Researcher: The target is an Hpt domain-containing protein from Eubacteriales: MSENLKTELLSQGVDYATALERFMGKEELYKRFLVKFLADDNFNQLEANIGCRNIEEAFKCAHTIKGLCGNLGFDNLLEEDAQIVEILRSGSMDGVEELFETLSTKYHKLCETIKKYE

The starting nanobody is: EVQLVESGGGLVQPGGSLRLSCAASGFTSFFMFSIGWVRRAPGKGEELVARYSSALGTTSYADSVKGRFTISADISKNTAYLQMNSLRVEDTAVYYCAKSHLFGLGVRFEPDYWGQGTLVTVSS

Predicted starting complex, target first:
């Protein structure tokens, strides 16, 4: 069970080893926080704030997602989210919708993987 | 707007106590973070005196303050505290609250946000 979860996370570009080190090598602790990530609403709030073009609130959501991804090793999501953060920090929305579309695909796939082994 | 606001600094005699507070606002998530207190004294570099990791519920302290300072957090109030006891003249500094969205005591403390600082003066 946990080996299948690890394998699927690695296949998506999650940096499992670095994340696990942050959790002191405790795989069950790491898994508990993966499940907590499912309950976090920042992705839905990011989507809404991009849709209504609220740059300041969108930035807060994207920046929080960046932190969550850094803690959990979601390098796959950081590829887009970090770029979104910098565009929004500059006060722009240029290119954010395209990046968000890619981020959304990766986010939903990652969440489905975590739910599968919940 | 994301803010950290320190309070509780002031003038105190050697051997006295102070409690610093750091109120956080404008954050959208609070379950995986690290908060630290950093002090700067005239003519000296900055020193991380205390650190709290939310995910692990763990703390660490600089050797210079161990046994005298205690960091704590009230997550429901988005507030961190530094209880400073048995204060010495060399504790005189500006104390800054700092927050990182990366946690874990085994990693370098790299703040994403800083407060404005609160002055602590320990003098007779």
């Amino acid at each position: 069970m946990s080996e299948n979860l690890k394998t699927e996370l690695l296949s998506q570009g999650v940096d499992y080893a670095t994340a696990l080190e942050r959790f002191m090598g405790k795989e069950e602790l790491y898994k508990r926080f993966l499940v907590k990530f499912l309950a976090d609403d920042n992705f839905n709030q990011l989507e809404a704030n991009i849709g209504c073009r609220n740059i300041e609130e969108a930035f807060k959501c994207a920046h929080t997602i960046k932190g969550l991804c850094g803690n959990l090793g979601f390098d796959n999501l950081l590829e887009e989210d970090a770029q979104i953060v910098e565009i929004l920090r500059s006060g722009s929305m240029d290119g954010v919708e395209e990046l968000f579309e890619t981020l959304s695909t990766k986010y939903h796939k990652l969440c489905e993987t975590i739910k599968k082994y919940e | 707007e994301v803010q950290l606001v320190e309070s509780g600094g002031g003038l105190v005699q050697p051997g006295g106590s102070l409690r610093l507070s750091c109120a956080a606002s404008g954050f959208t998530s609070f379950f995986m973070f690290s908060i630290g207190w950093v002090r700067r004294a005239p003519g000296k570099g900055e020193e991380l005196v205390a650190r709290y990791s939310s995910a692990l519920g763990t703390t660490s302290y600089a050797d210079s303050v161990k046994g005298r300072f205690t960091i704590s957090a009230d997550i429901s109030k988005n507030t961190a505290y530094l209880q400073m006891n048995s204060l010495r003249v060399e504790d005189t500094a500006v104390y800054y609250c700092a927050k990182s969205h990366l946690f874990g005591l085994g990693v370098r403390f790299e703040p994403d946000y800083w407060g404005q600082g609160t002055l602590v003066t320990v003098s007779s």

How does it sit on the target?

Modeller: The structures are predictions, and every effect on binding comes from a computed score rather than a measurement. Numbering runs sequentially along each chain, not by an antibody scheme.

In CDR1, T28 hydrogen-bonds to target N42, while F31 and M32 share a hydrophobic patch around target F33 and L68. In CDR2, A55 meets target F33 and L56 meets target M24. In CDR3, H101, L102 and F103 lie against the target's helices, with backbone hydrogen bonds to its R22 and N71.

Researcher: What does S29M do in CDR1?

Modeller: It scores below the starting design, which remains the incumbent. Serine only grazes target T64, and the methionine candidate cannot be placed reliably. A long side chain may not fit here.

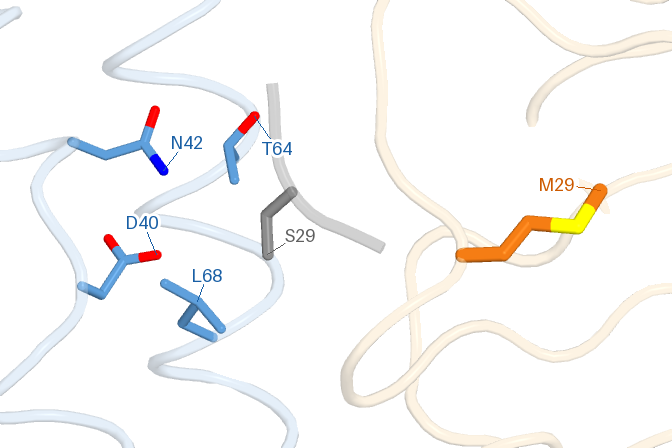
S29M, laid onto the earlier pose, with the old side chain gray, the new one orange, and target D40, N42, T64 and L68 blue. Here and below, any dashes link polar atoms that lie close in one sampled model; only those that persist from model to model count as bonds in the text.

Researcher: And F103M, in CDR3?

Modeller: It scores above the incumbent and is carried forward. Methionine keeps the backbone hydrogen bonds to target R22 and N71 and still rests against target F23, but gives up the ring's packing against the first two. The pose shifts: binder L56 reaches target L29, binder L102 reaches target N71, and binder H101 leaves target H63. A flexible hydrophobic chain may let the loops settle more comfortably.

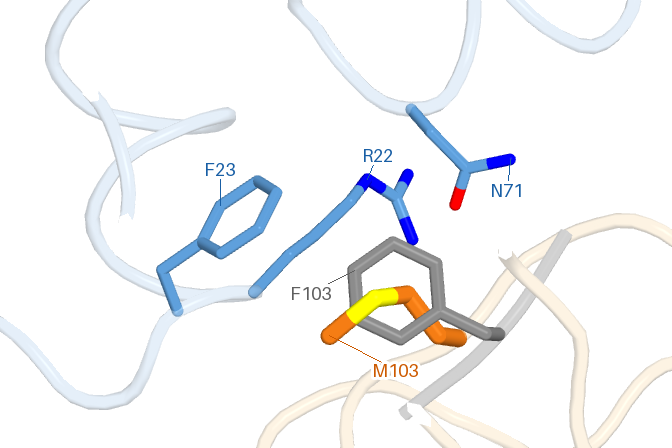
F103M beside target R22, F23 and N71.

Researcher: How about Y113I, at the end of CDR3?

Modeller: That mutation is expected to hurt, so tyrosine stays. Its ring brushes target H63, whereas isoleucine makes no lasting contact. The shorter side chain probably lacks the reach.

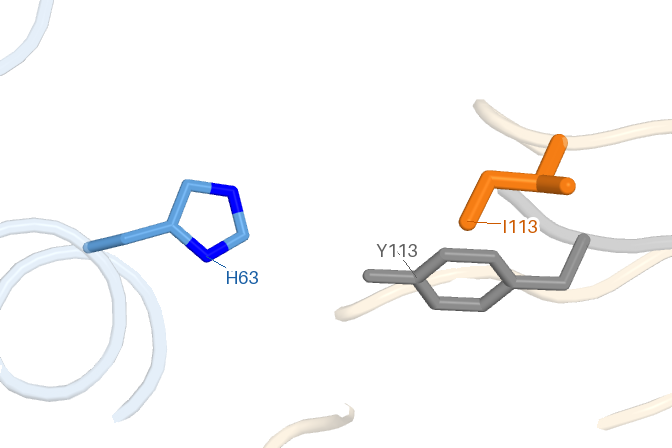
Y113I with target H63.

Researcher: What happens with M32V in CDR1?

Modeller: The candidate is inferior by the score and is dropped. Methionine lies against target F33, L68 and N71, while valine yields no dependable pose. Valine is also hydrophobic, but may be too short or too branched to span that patch.

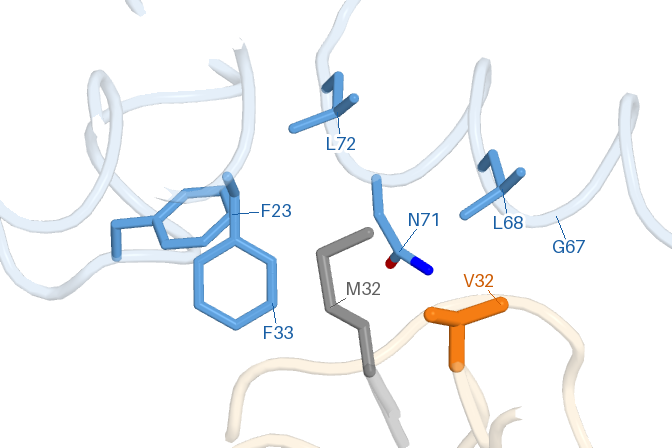
M32V among target F23, F33, G67, L68, N71 and L72.

Researcher: What is the effect of G104E in CDR3?

Modeller: It is expected to hurt, and glycine is kept. Glycine makes only faint contact with target R22, and the glutamate candidate has no well-defined placement. Although glutamate could in principle pair with that arginine, the loop may need glycine's small size or flexibility.

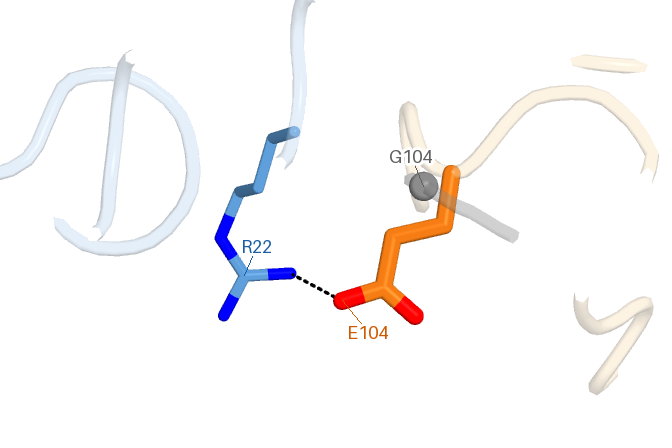
G104E beside target R22.

Researcher: And L56Y in CDR2?

Modeller: It scores far below the incumbent, so leucine remains. Leucine nestles against target M24, K26 and L29. With tyrosine the binding arrangement is uncertain, perhaps because a long, rigid ring is hard to accommodate there.

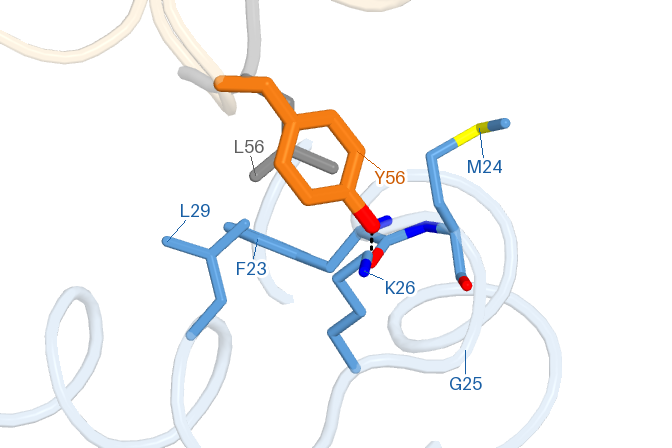
L56Y near target F23, M24, G25, K26 and L29.

Researcher: Back in CDR3, what about M103S?

Modeller: It is expected to hurt greatly, and methionine is retained. The methionine side chain covers target F23 while its backbone bonds to target R22 and N71. Serine could offer the same backbone, yet gives no trustworthy pose. Since both phenylalanine and methionine do better, hydrophobic bulk seems important here.

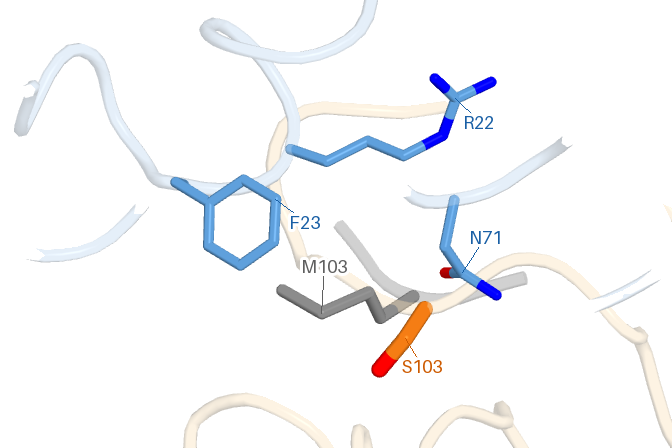
M103S with target R22, F23 and N71.

Researcher: How does M32I fare?

Modeller: It scores far below the incumbent and is set aside. No reliable pose shows what replaces methionine's contacts with target F33, L68 and N71. Isoleucine is about methionine's size but, like valine, branches next to the backbone. Together, the two results suggest a need for a long, unbranched chain.

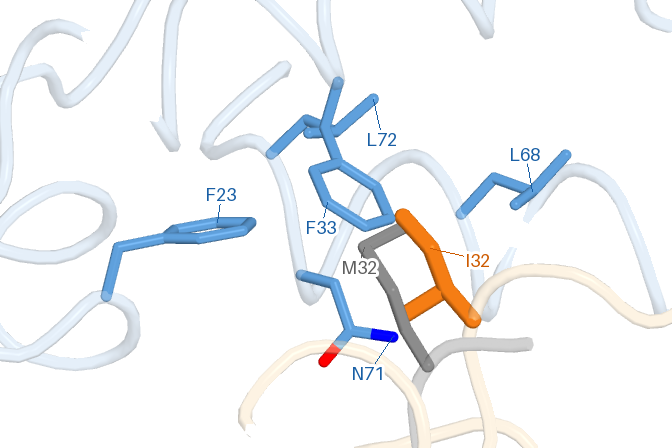
M32I among target F23, F33, L68, N71 and L72.

Researcher: And next door, F31W?

Modeller: The score is essentially level, so phenylalanine stays. Either ring lies against target F33, K36 and L68. The site apparently has room for a larger aromatic group without rewarding it.

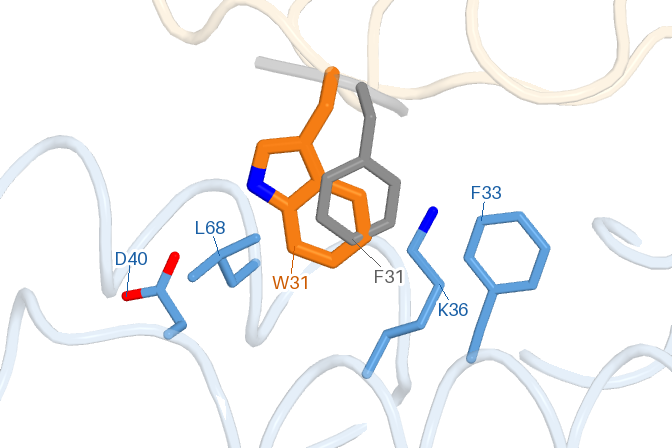
F31W beside target F33, K36, D40 and L68.

Researcher: What does L102G do in CDR3?

Modeller: By the score it is far inferior, and it is not kept. Leucine contacts target R22, G70 and N71, while the glycine candidate has no convincing placement. Glycine removes the side chain and frees the backbone, which may unsettle the hydrogen-bonding residues on either side.

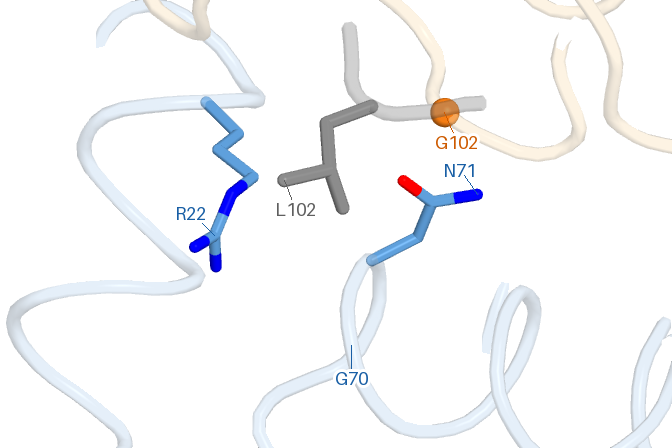
L102G with target R22, G70 and N71.

Researcher: And F27I, in CDR1?

Modeller: It scores on a par with the incumbent, which stands. Phenylalanine leans on target K60, whereas isoleucine only skims target H63. The ring's contact therefore seems dispensable.

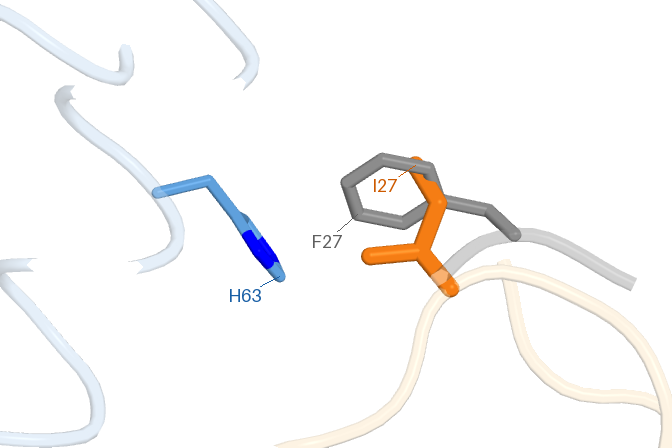
F27I near target H63, with the old binder laid onto the new pose.

Researcher: What about F30S in the same loop?

Modeller: It is expected to help, making F30S/F103M the incumbent. Phenylalanine presses against target G67 and L68, while serine makes only glancing contact with target T64 and L68. The gains appear nearby: the backbone of binder G26 hydrogen-bonds to target K60, and binder T28 meets that lysine and recovers its hydrogen bond to target N42. Binder F27 loses its contact with the lysine. Removing the bulky ring plausibly lets CDR1 reseat.

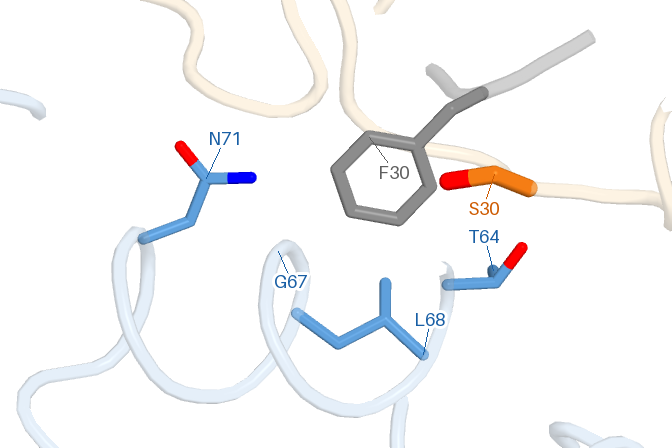
F30S beside target T64, G67, L68 and N71.

Researcher: How does G26V, also in CDR1, compare?

Modeller: It scores below the incumbent, so glycine remains. The backbone hydrogen bond to target K60 disappears, and valine finds no stable contact. Binder T28 also loses its hold on target N42, K60 and C61. Glycine may permit a loop shape that valine resists.

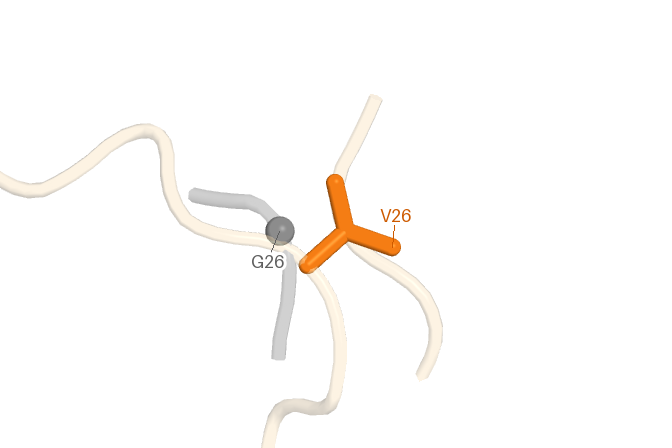
G26V, with the old binder laid onto the new pose and no target residue close enough to draw.

Researcher: And L102T in CDR3?

Modeller: The score hardly moves, and leucine is kept. In place of leucine's contacts with target R22, G70 and N71, threonine just grazes the last. Binder M32 also loses a backbone bond to target N71, and binder H101 its contact with target G67. Those losses don't explain the level result. Given the glycine outcome, restraining the backbone may matter more here than packing.

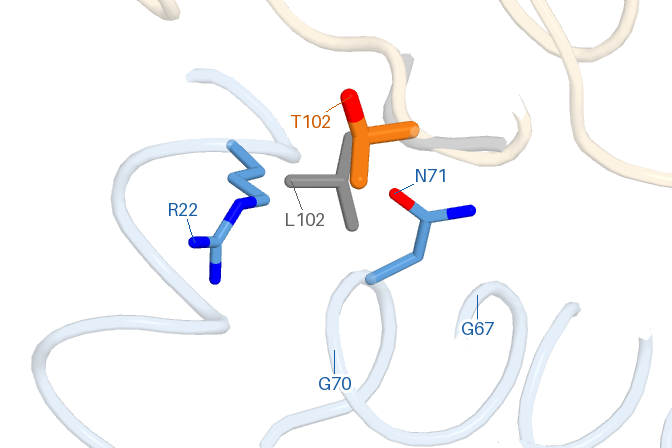
L102T with target R22, G67, G70 and N71.

Researcher: What about its neighbour, H101V?

Modeller: This candidate is superior by the score and becomes the incumbent. Valine keeps histidine's contacts with target H63 and G67 and the backbone bond to target N71, but no longer reaches target T64. Binder M32 loses its contact with target F33 and its backbone bond to target N71, and binder L102 parts from target R22. A compact nonpolar group may suit this helix face, though the contacts alone don't account for the gain.

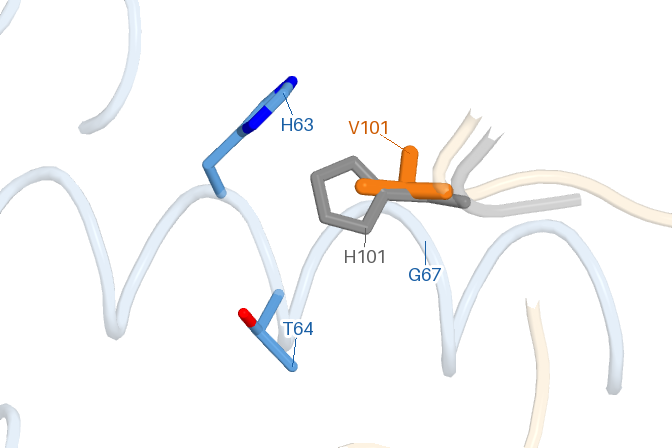
H101V beside target H63, T64 and G67.

Researcher: Which design is best overall?

Modeller: F30S/H101V/F103M, which scores far above the start, with moderate confidence in its predicted interface: EVQLVESGGGLVQPGGSLRLSCAASGFTSSFMFSIGWVRRAPGKGEELVARYSSALGTTSYADSVKGRFTISADISKNTAYLQMNSLRVEDTAVYYCAKSVLMGLGVRFEPDYWGQGTLVTVSS

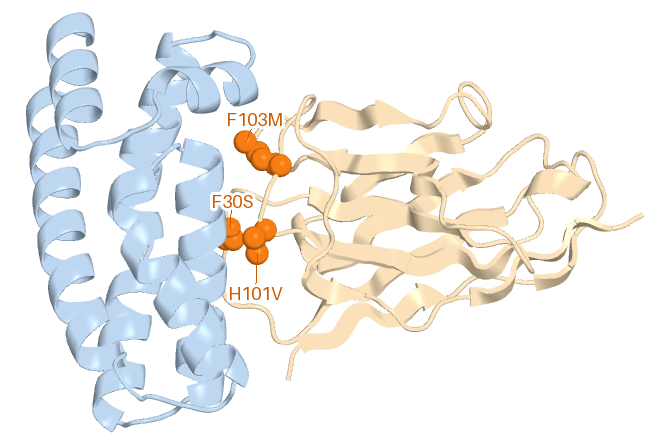
The final complex, with the target pale blue, the binder pale orange and the side chains of F30S/H101V/F103M as orange spheres.

Researcher: So what does this target want from a binder?

Modeller: The predictions favor hydrophobic packing framed by hydrogen bonds. In CDR1, that means an aromatic ring at 31 against target F33, K36 and L68, and methionine at 32 against target L68, N71 and L72. Glycine at 26 and serines at 29 and 30 appear to let the loop bond to target K60 and N42, helped by binder T28. In CDR2, leucine at 56 suits target M24.

In CDR3, the backbones at 101 and 103 bond to target N71. Compact valine is preferred at 101, against target H63 and G67, and flexible methionine at 103, against target F23. Position 102 accepts leucine or threonine, and tyrosine at 113 reaches target H63.

On the binder, the predictions argue against bulk at 26, 29 and 30, branching near the backbone at 32, tyrosine at 56, glycine at 102, serine at 103, glutamate at 104 and isoleucine at 113.